# Fitting a minibinder to an SdpR family repressor

A tryptophan, the only one in the target's sequence, sat at one end of this site, among hydrophobic helical residues that ran toward a charged patch. The target was an autorepressor SdpR family transcription factor from Allobaculum, and the binder was a 63-residue helical miniprotein.

Target: MALQNVLKTCSDPINRQILDLLREQSMNAGEIARHFSISAAAVSQHLSALKTAGLVRCERSGKFLVYELNASVLEEAAIWIQSLLNTAPAEQMDSNSVPSESSAAKI

Starting binder: SRRRDRDRDRETRRKLRRRRLFIDAVLDILFYLGKRADTGDSEDIKEVLKKHVEFFREKLKKA

In silico complex, binder last:
């Protein structure tokens, strides 16, 4: 995971809104663009940045390119976040933690 | 068989809620950390992370 790129990309409000949409369901670029007032070309640039950061994936479905969240990158980010809290780990983990493979991330 | 269908639907809804909460928590934290990356304020970062984790735990308790 390229952490600095992930952080910079996630801090953009449009990117965050796109990620919120894709949390609910996968969408093609046209479907995503309908939720925004910026141009479709601008939405495509945001999607390109999200894809470069690894936060979304796209797959061909028929004649459309469909975007979805990349859950693996979010799981890696959560492991990293948990490691920041684990300077004195165990008690912080909360009880639902998650000792196993730091799938704590799954909280 | 109606009980089995209801139990399956309930488990599916619970898993979806937990997935949404997980994704929301991670994205909120990443958004915050990205905004603060230019400040370099490391102690503040840990305090905010603790608050986000506690907020997430409270939401999960309701789910």
């Amino acid at each position: 995971m390229a952490l600095q790129n992930v952080l910079k990309t996630c801090s953009d409000p449009i990117n965050r809104q796109i990620l919120d949409l894709l949390r609910e369901q996968s969408m093609n670029a046209g479907e995503i663009a309908r939720h925004f007032s910026i141009s479709a070309a601008a939405v495509s640039q945001h999607l390109s940045a999200l894809k470069t950061a690894g936060l979304v994936r796209c797959e061909r479905s028929g004649k459309f390119l469909v975007y979805e969240l990349n859950a693996s990158v979010l799981e890696e980010a959560a492991i990293w976040i948990q490691s920041l809290l684990n300077t004195a780990p165990a008690e912080q983990m909360d009880s639902n933690s998650v000792p196993s493979e730091s799938s704590a991330a799954k909280i | 068989s109606r009980r089995r269908d209801r139990d399956r639907d309930r488990e599916t809804r619970r898993k979806l809620r937990r997935r949404r909460l997980f994704i929301d928590a991670v994205l909120d934290i990443l958004f915050y950390l990205g905004k603060r990356a230019d400040t370099g304020d490391s102690e503040d970062i840990k305090e905010v992370l603790k608050k986000h984790v506690e907020f997430f735990r409270e939401k999960l308790k309701k789910a």

All structures and shifts in binding were computed, and none was checked by experiment. At each step a script edited the parent, meaning the best design so far, and the variant was compared with it.

## Helix 1 along the target

Step 1 changed Arg20 to Lys and Leu27 to Phe, and the variant was predicted to bind less tightly than the parent. Arg20 had formed a salt bridge with target Glu24, while Leu27 lay against target Arg16 and Leu19. Shorter reach or added bulk could have been responsible, but the variant had no reliable pose to inspect.

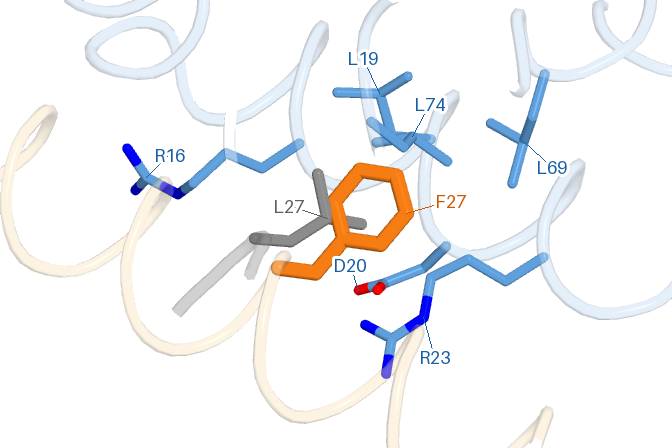
Leu27 to Phe near target Arg16 and Leu19, with the old side chain gray, the new one orange and target residues blue. Each close-up shows one of several predicted models, with close polar atoms joined by dashes; the text goes by what most predictions agree on, which may be fewer bonds.

With Leu30 to Phe in step 2, predicted binding was much weaker. Leu30 had nestled among target Leu7, Cys10 and Ala77. The variant could not be placed with confidence, and the pocket was probably too small for a ring.

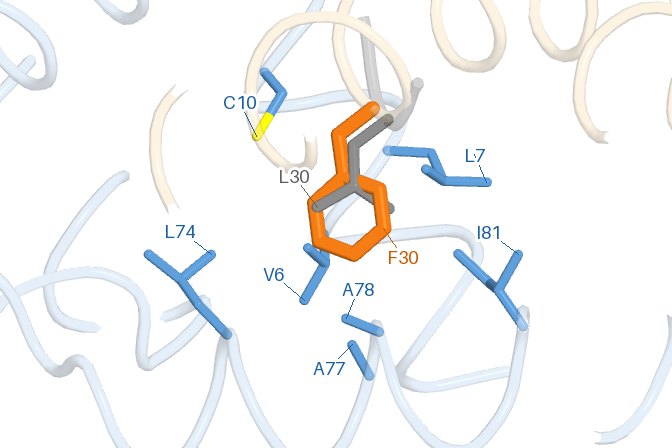
Leu30 to Phe among target Leu7, Cys10 and Ala77.

Step 3 paired Arg20 to Tyr with Phe31 to Met, which seemed to hurt modelled binding. It removed the charge facing target Glu24 and the ring resting on target Ser11 and Arg16. No dependable pose emerged, and either loss could have mattered.

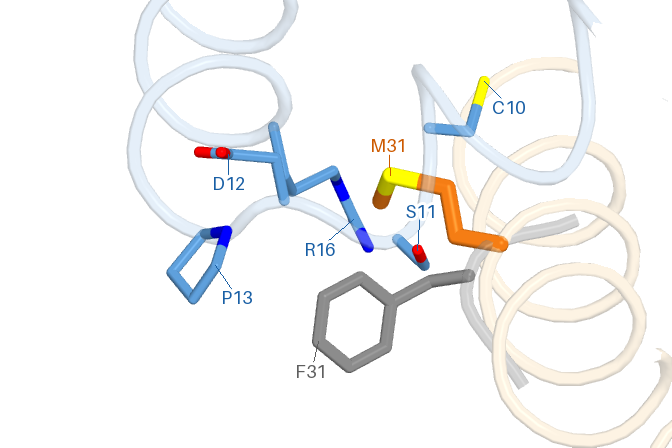
Phe31 to Met near target Ser11 and Arg16, with the variant laid onto the earlier pose.

## The hydrophobic face and its margins

In step 4, the Lys50 to Ile variant was expected to bind about as tightly as the parent. On helix 2, lysine had only grazed target Leu85, whereas isoleucine packed against it. That extra contact apparently added little, and the edit was not kept.

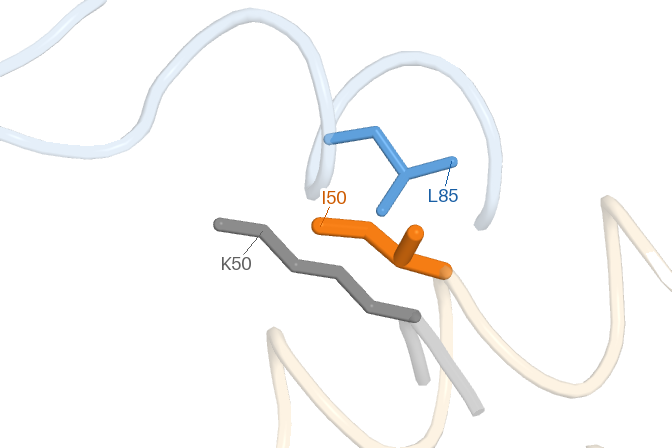
Lys50 to Ile beside target Leu85.

With Leu33 to Phe in step 5, the binder was predicted to hold less firmly. Leu33 had sat against target Leu7 and Trp80. A ring beside tryptophan can be attractive, but it may have crowded this spot; the pose was too uncertain to tell.

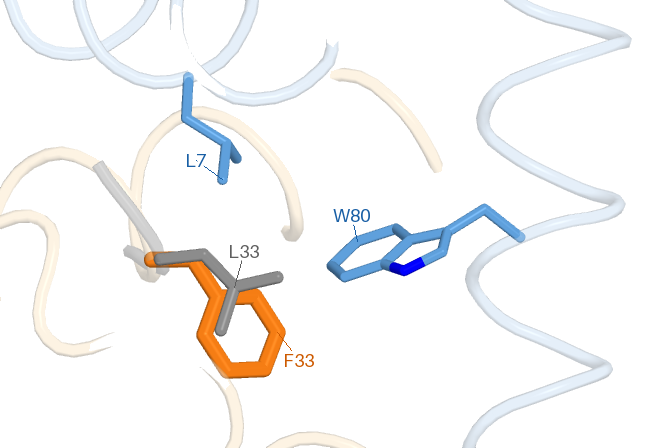
Leu33 to Phe beside target Leu7 and Trp80.

Step 6, Leu60 to Phe, seemed to do nothing to computed binding. Neither side chain on helix 3 touched the target consistently. Binder Arg20 moved against target Arg23, pairing some packing with like charges, and the parent stayed.

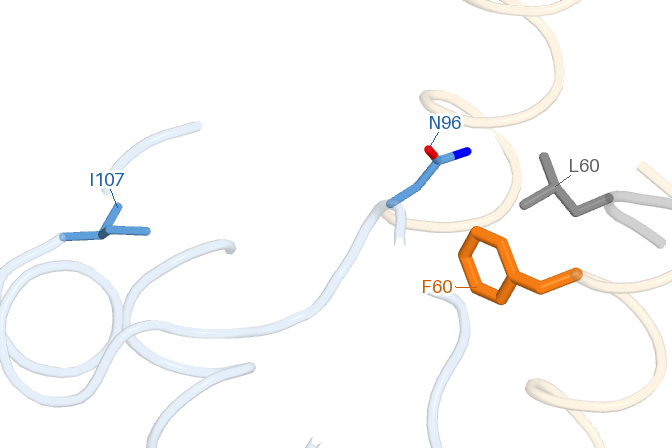
Leu60 to Phe, with target Asn96 and Ile107.

Step 7 combined Val26 to Ile with Gly34 to Gln, and the variant was predicted to bind far less tightly. Val26 had packed on target Leu74, and Gly34 had just brushed target Leu7 and Ser11. Both edits added volume, so crowding was plausible, though no trustworthy pose showed where.

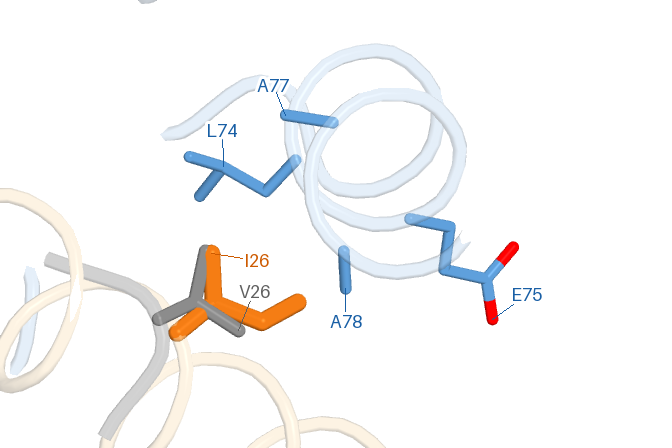
Val26 to Ile near target Leu74, Ala77 and Ala78.

## Around target Ile81, Arg23 and the tail

With Ile29 to Met in step 8, predicted binding became much stronger, and this variant became the parent. Methionine kept the contact with target Ile81 and also reached target Met93. Binder Leu27 gained target Leu74 and binder Arg20 met target Arg23, while binder Leu49 and Val53 lost their packing on target Leu84 and Leu85, respectively. A longer, flexible, unbranched side chain may have let helix 1 settle better.

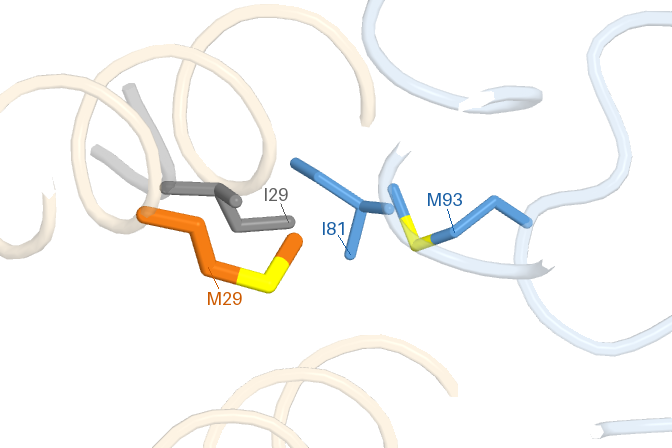
Ile29 to Met with target Ile81 and Met93.

Step 9, Arg19 to Lys, left computed binding about where it was and was dropped. Arginine had skimmed target Arg23 and Ala71, and lysine made no lasting contact, so there was probably little to lose.

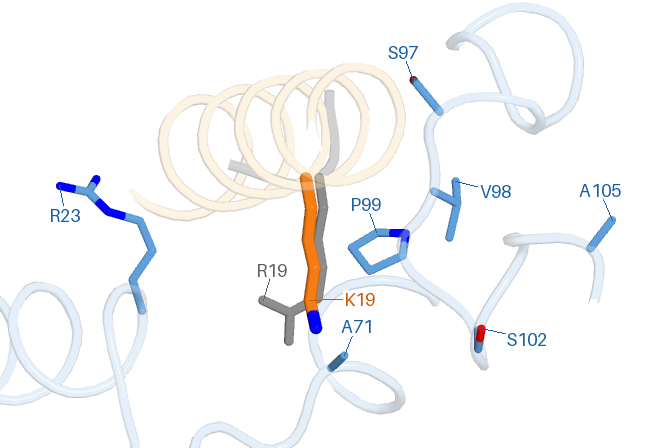
Arg19 to Lys near target Arg23 and Ala71.

In step 10, the Arg20 to Glu variant was expected to bind less tightly. Arginine had bridged to target Glu24 and lain along target Arg23; glutamate hardly reached either. The pose shifted, with binder Asp24 gaining a salt bridge to target Arg16 and binder Phe22 leaving target Leu74. Arginine's reach and pairing apparently outweighed its like-charged neighbour, consistent with the earlier Lys and Tyr variants.

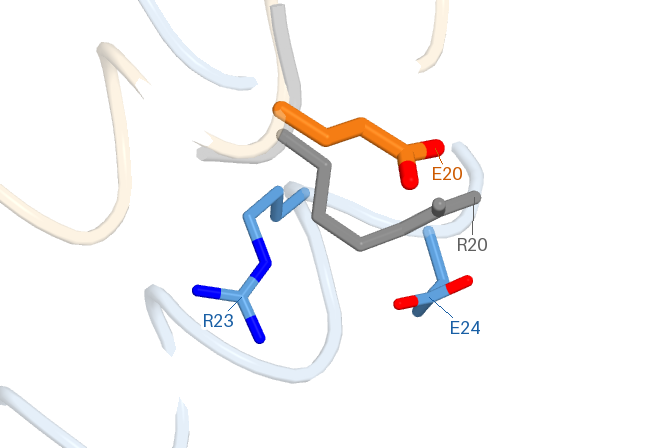
Arg20 to Glu beside target Arg23 and Glu24.

With Leu60 to Ile in step 11, modelled binding weakened. A glancing contact with target Ser97 became one with target Ile107, which hardly explained the result. The binder also shifted: its Val53 regained target Leu85, but its Phe22 and Leu27 both lost target Leu74, perhaps the costlier change.

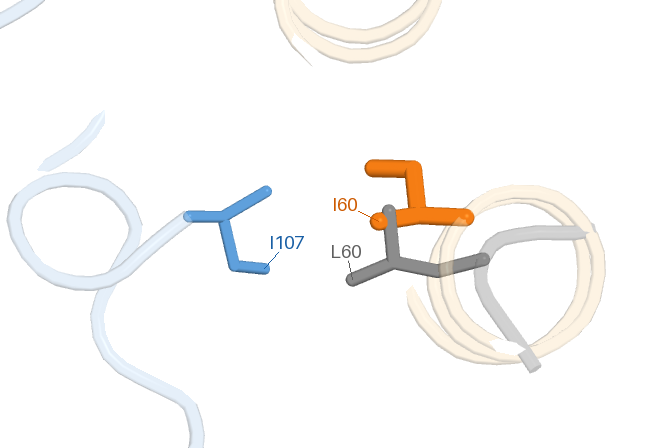
Leu60 to Ile near target Ile107, with the old binder laid onto the new pose.

## The middle of helix 1

Step 12, Leu27 to Asn, seemed to hurt predicted binding badly. Leucine had covered target Arg16, Leu19 and Leu74. No credible pose remained, and a short polar amide presumably could not replace that packing. Together with the Phe variant, this suggested a preference for a medium-sized aliphatic residue.

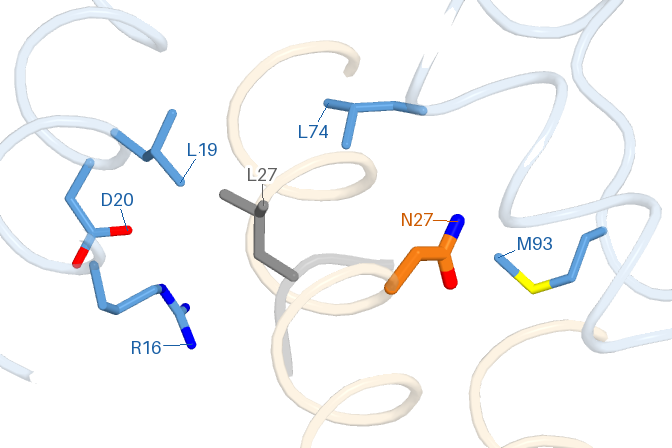
Leu27 to Asn near target Arg16, Leu19 and Leu74, with the variant laid onto the earlier pose.

Step 13 changed Met29 to Glu and Leu33 to Met, and the variant was predicted to bind far less tightly. The original residues had packed on target Ile81 and Met93, and on target Leu7 and Trp80, respectively. Burying a charge would be costly, but the pose was unresolved and neither edit was tested alone.

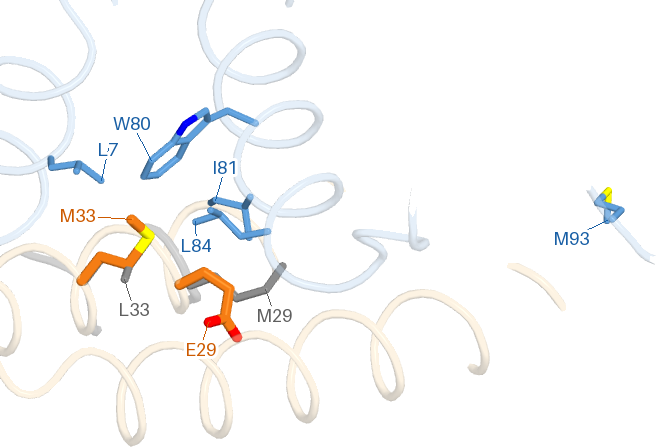
Met29 to Glu and Leu33 to Met near target Leu7, Trp80, Ile81 and Met93.

With Asp28 to Lys in step 14, expected binding fell sharply. Aspartate had formed a salt bridge with target Arg16, so lysine likely turned attraction into repulsion, although the variant gave no firm pose.

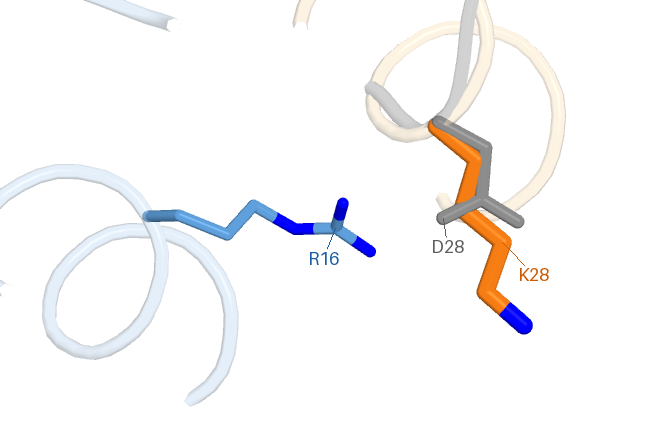
Asp28 to Lys beside target Arg16, with the variant laid onto the earlier pose.

## The loop and the rims of the site

Step 15 paired Phe31 to Tyr with Thr39 to Pro, which seemed to help predicted binding, and both were carried forward. Tyrosine kept the ring's contacts with target Ser11 and Arg16, while loop position 39 had no consistent contact before or after. The pose shifted. A hydroxyl by a polar rim or a stiffer loop might have helped, but the contacts did not settle it.

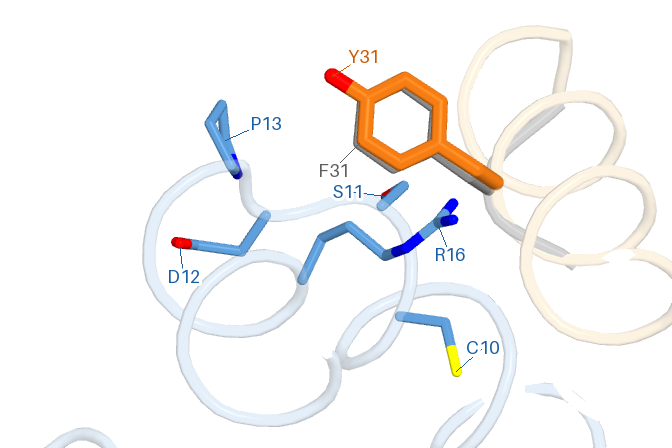
Phe31 to Tyr near target Ser11 and Arg16.

In step 16, the Lys50 to Glu variant was predicted to bind more tightly and became the parent. Position 50 traded target Leu85 for target Ala88. Binder Pro39 now packed on target Gln4 and Lys8, and binder Ile45 on target Leu7. Meanwhile binder Phe22 lost target Ala78, and binder Lys46 and Leu49 lost target Leu85. Since isoleucine had been neutral here and glutamate formed no salt bridge, the gain may have come from this repacking.

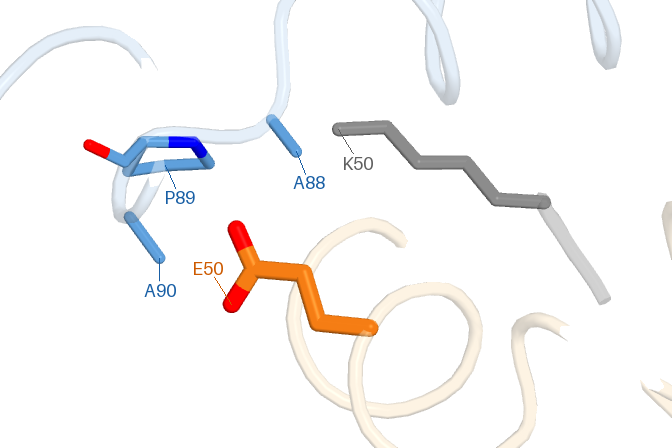
Lys50 to Glu near target Ala88, with the old binder laid onto the new pose.

With Ile23 to Tyr and Lys46 to Arg in step 17, modelled binding was much weaker. Tyrosine kept isoleucine's partners, target Arg23, Leu69 and Leu74. Where lysine had grazed target Leu84, arginine hydrogen-bonded to the backbone of target Leu84 and Leu85 and packed on target Leu85 and Ala88. But the pose moved: binder Phe22 exchanged target Leu74 and Glu75 for Ala78 and Ile107, binder Val26 gained target Ala78, and binder Asp24 lost its packing on target Arg23. Either edit could have unseated helix 1.

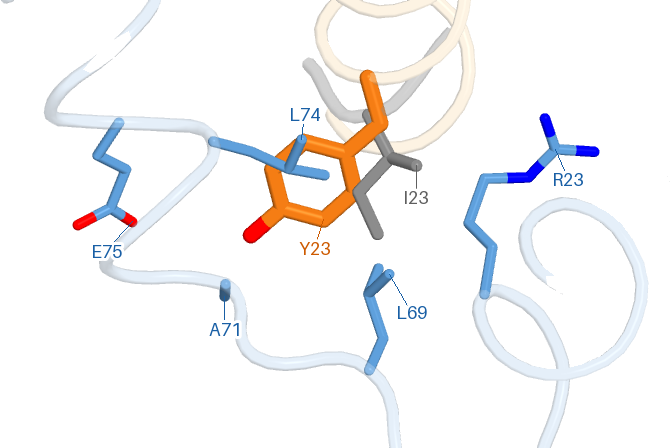
Ile23 to Tyr among target Arg23, Leu69 and Leu74.

## What the site asks of a binder

The best design came from step 16 and carried Met29, Tyr31, Pro39 and Glu50. It had a confidently modelled interface and was predicted to bind far better than the start.

Final binder: SRRRDRDRDRETRRKLRRRRLFIDAVLDMLYYLGKRADPGDSEDIKEVLEKHVEFFREKLKKA

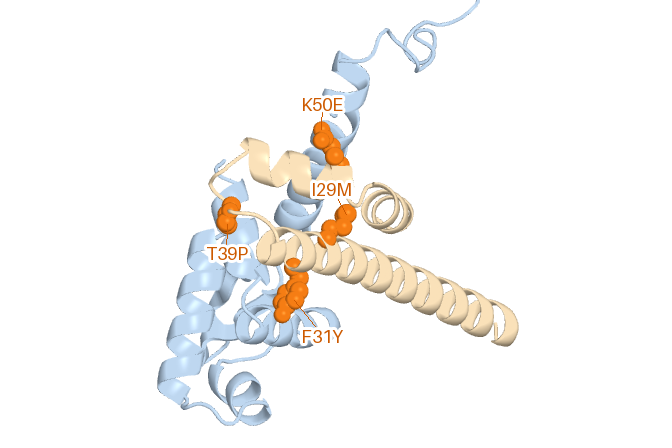
The final complex, with the target pale blue, the binder pale orange and side chains that differ from the start as orange spheres.

The predictions favored a closely fitted aliphatic face on binder helix 1: Ile23, Val26 and Leu27 around target Leu74, Leu30 by target Cys10, and Leu33 against target Trp80. Flexible Met29 on target Ile81 gave the largest predicted gain, although its contact with target Met93 did not persist.

Around that face, they favored binder Asp28 opposite target Arg16, binder Arg20 opposite target Glu24, and an aromatic residue at binder position 31. Binder Glu50 helped, and binder Pro39 was supported only alongside Tyr31. The models argued against extra bulk at binder positions 30 and 33, a small polar residue at 27, and reversed charges at 20 or 28. New peripheral contacts counted for little when helix 1 lost its packing on target Leu74.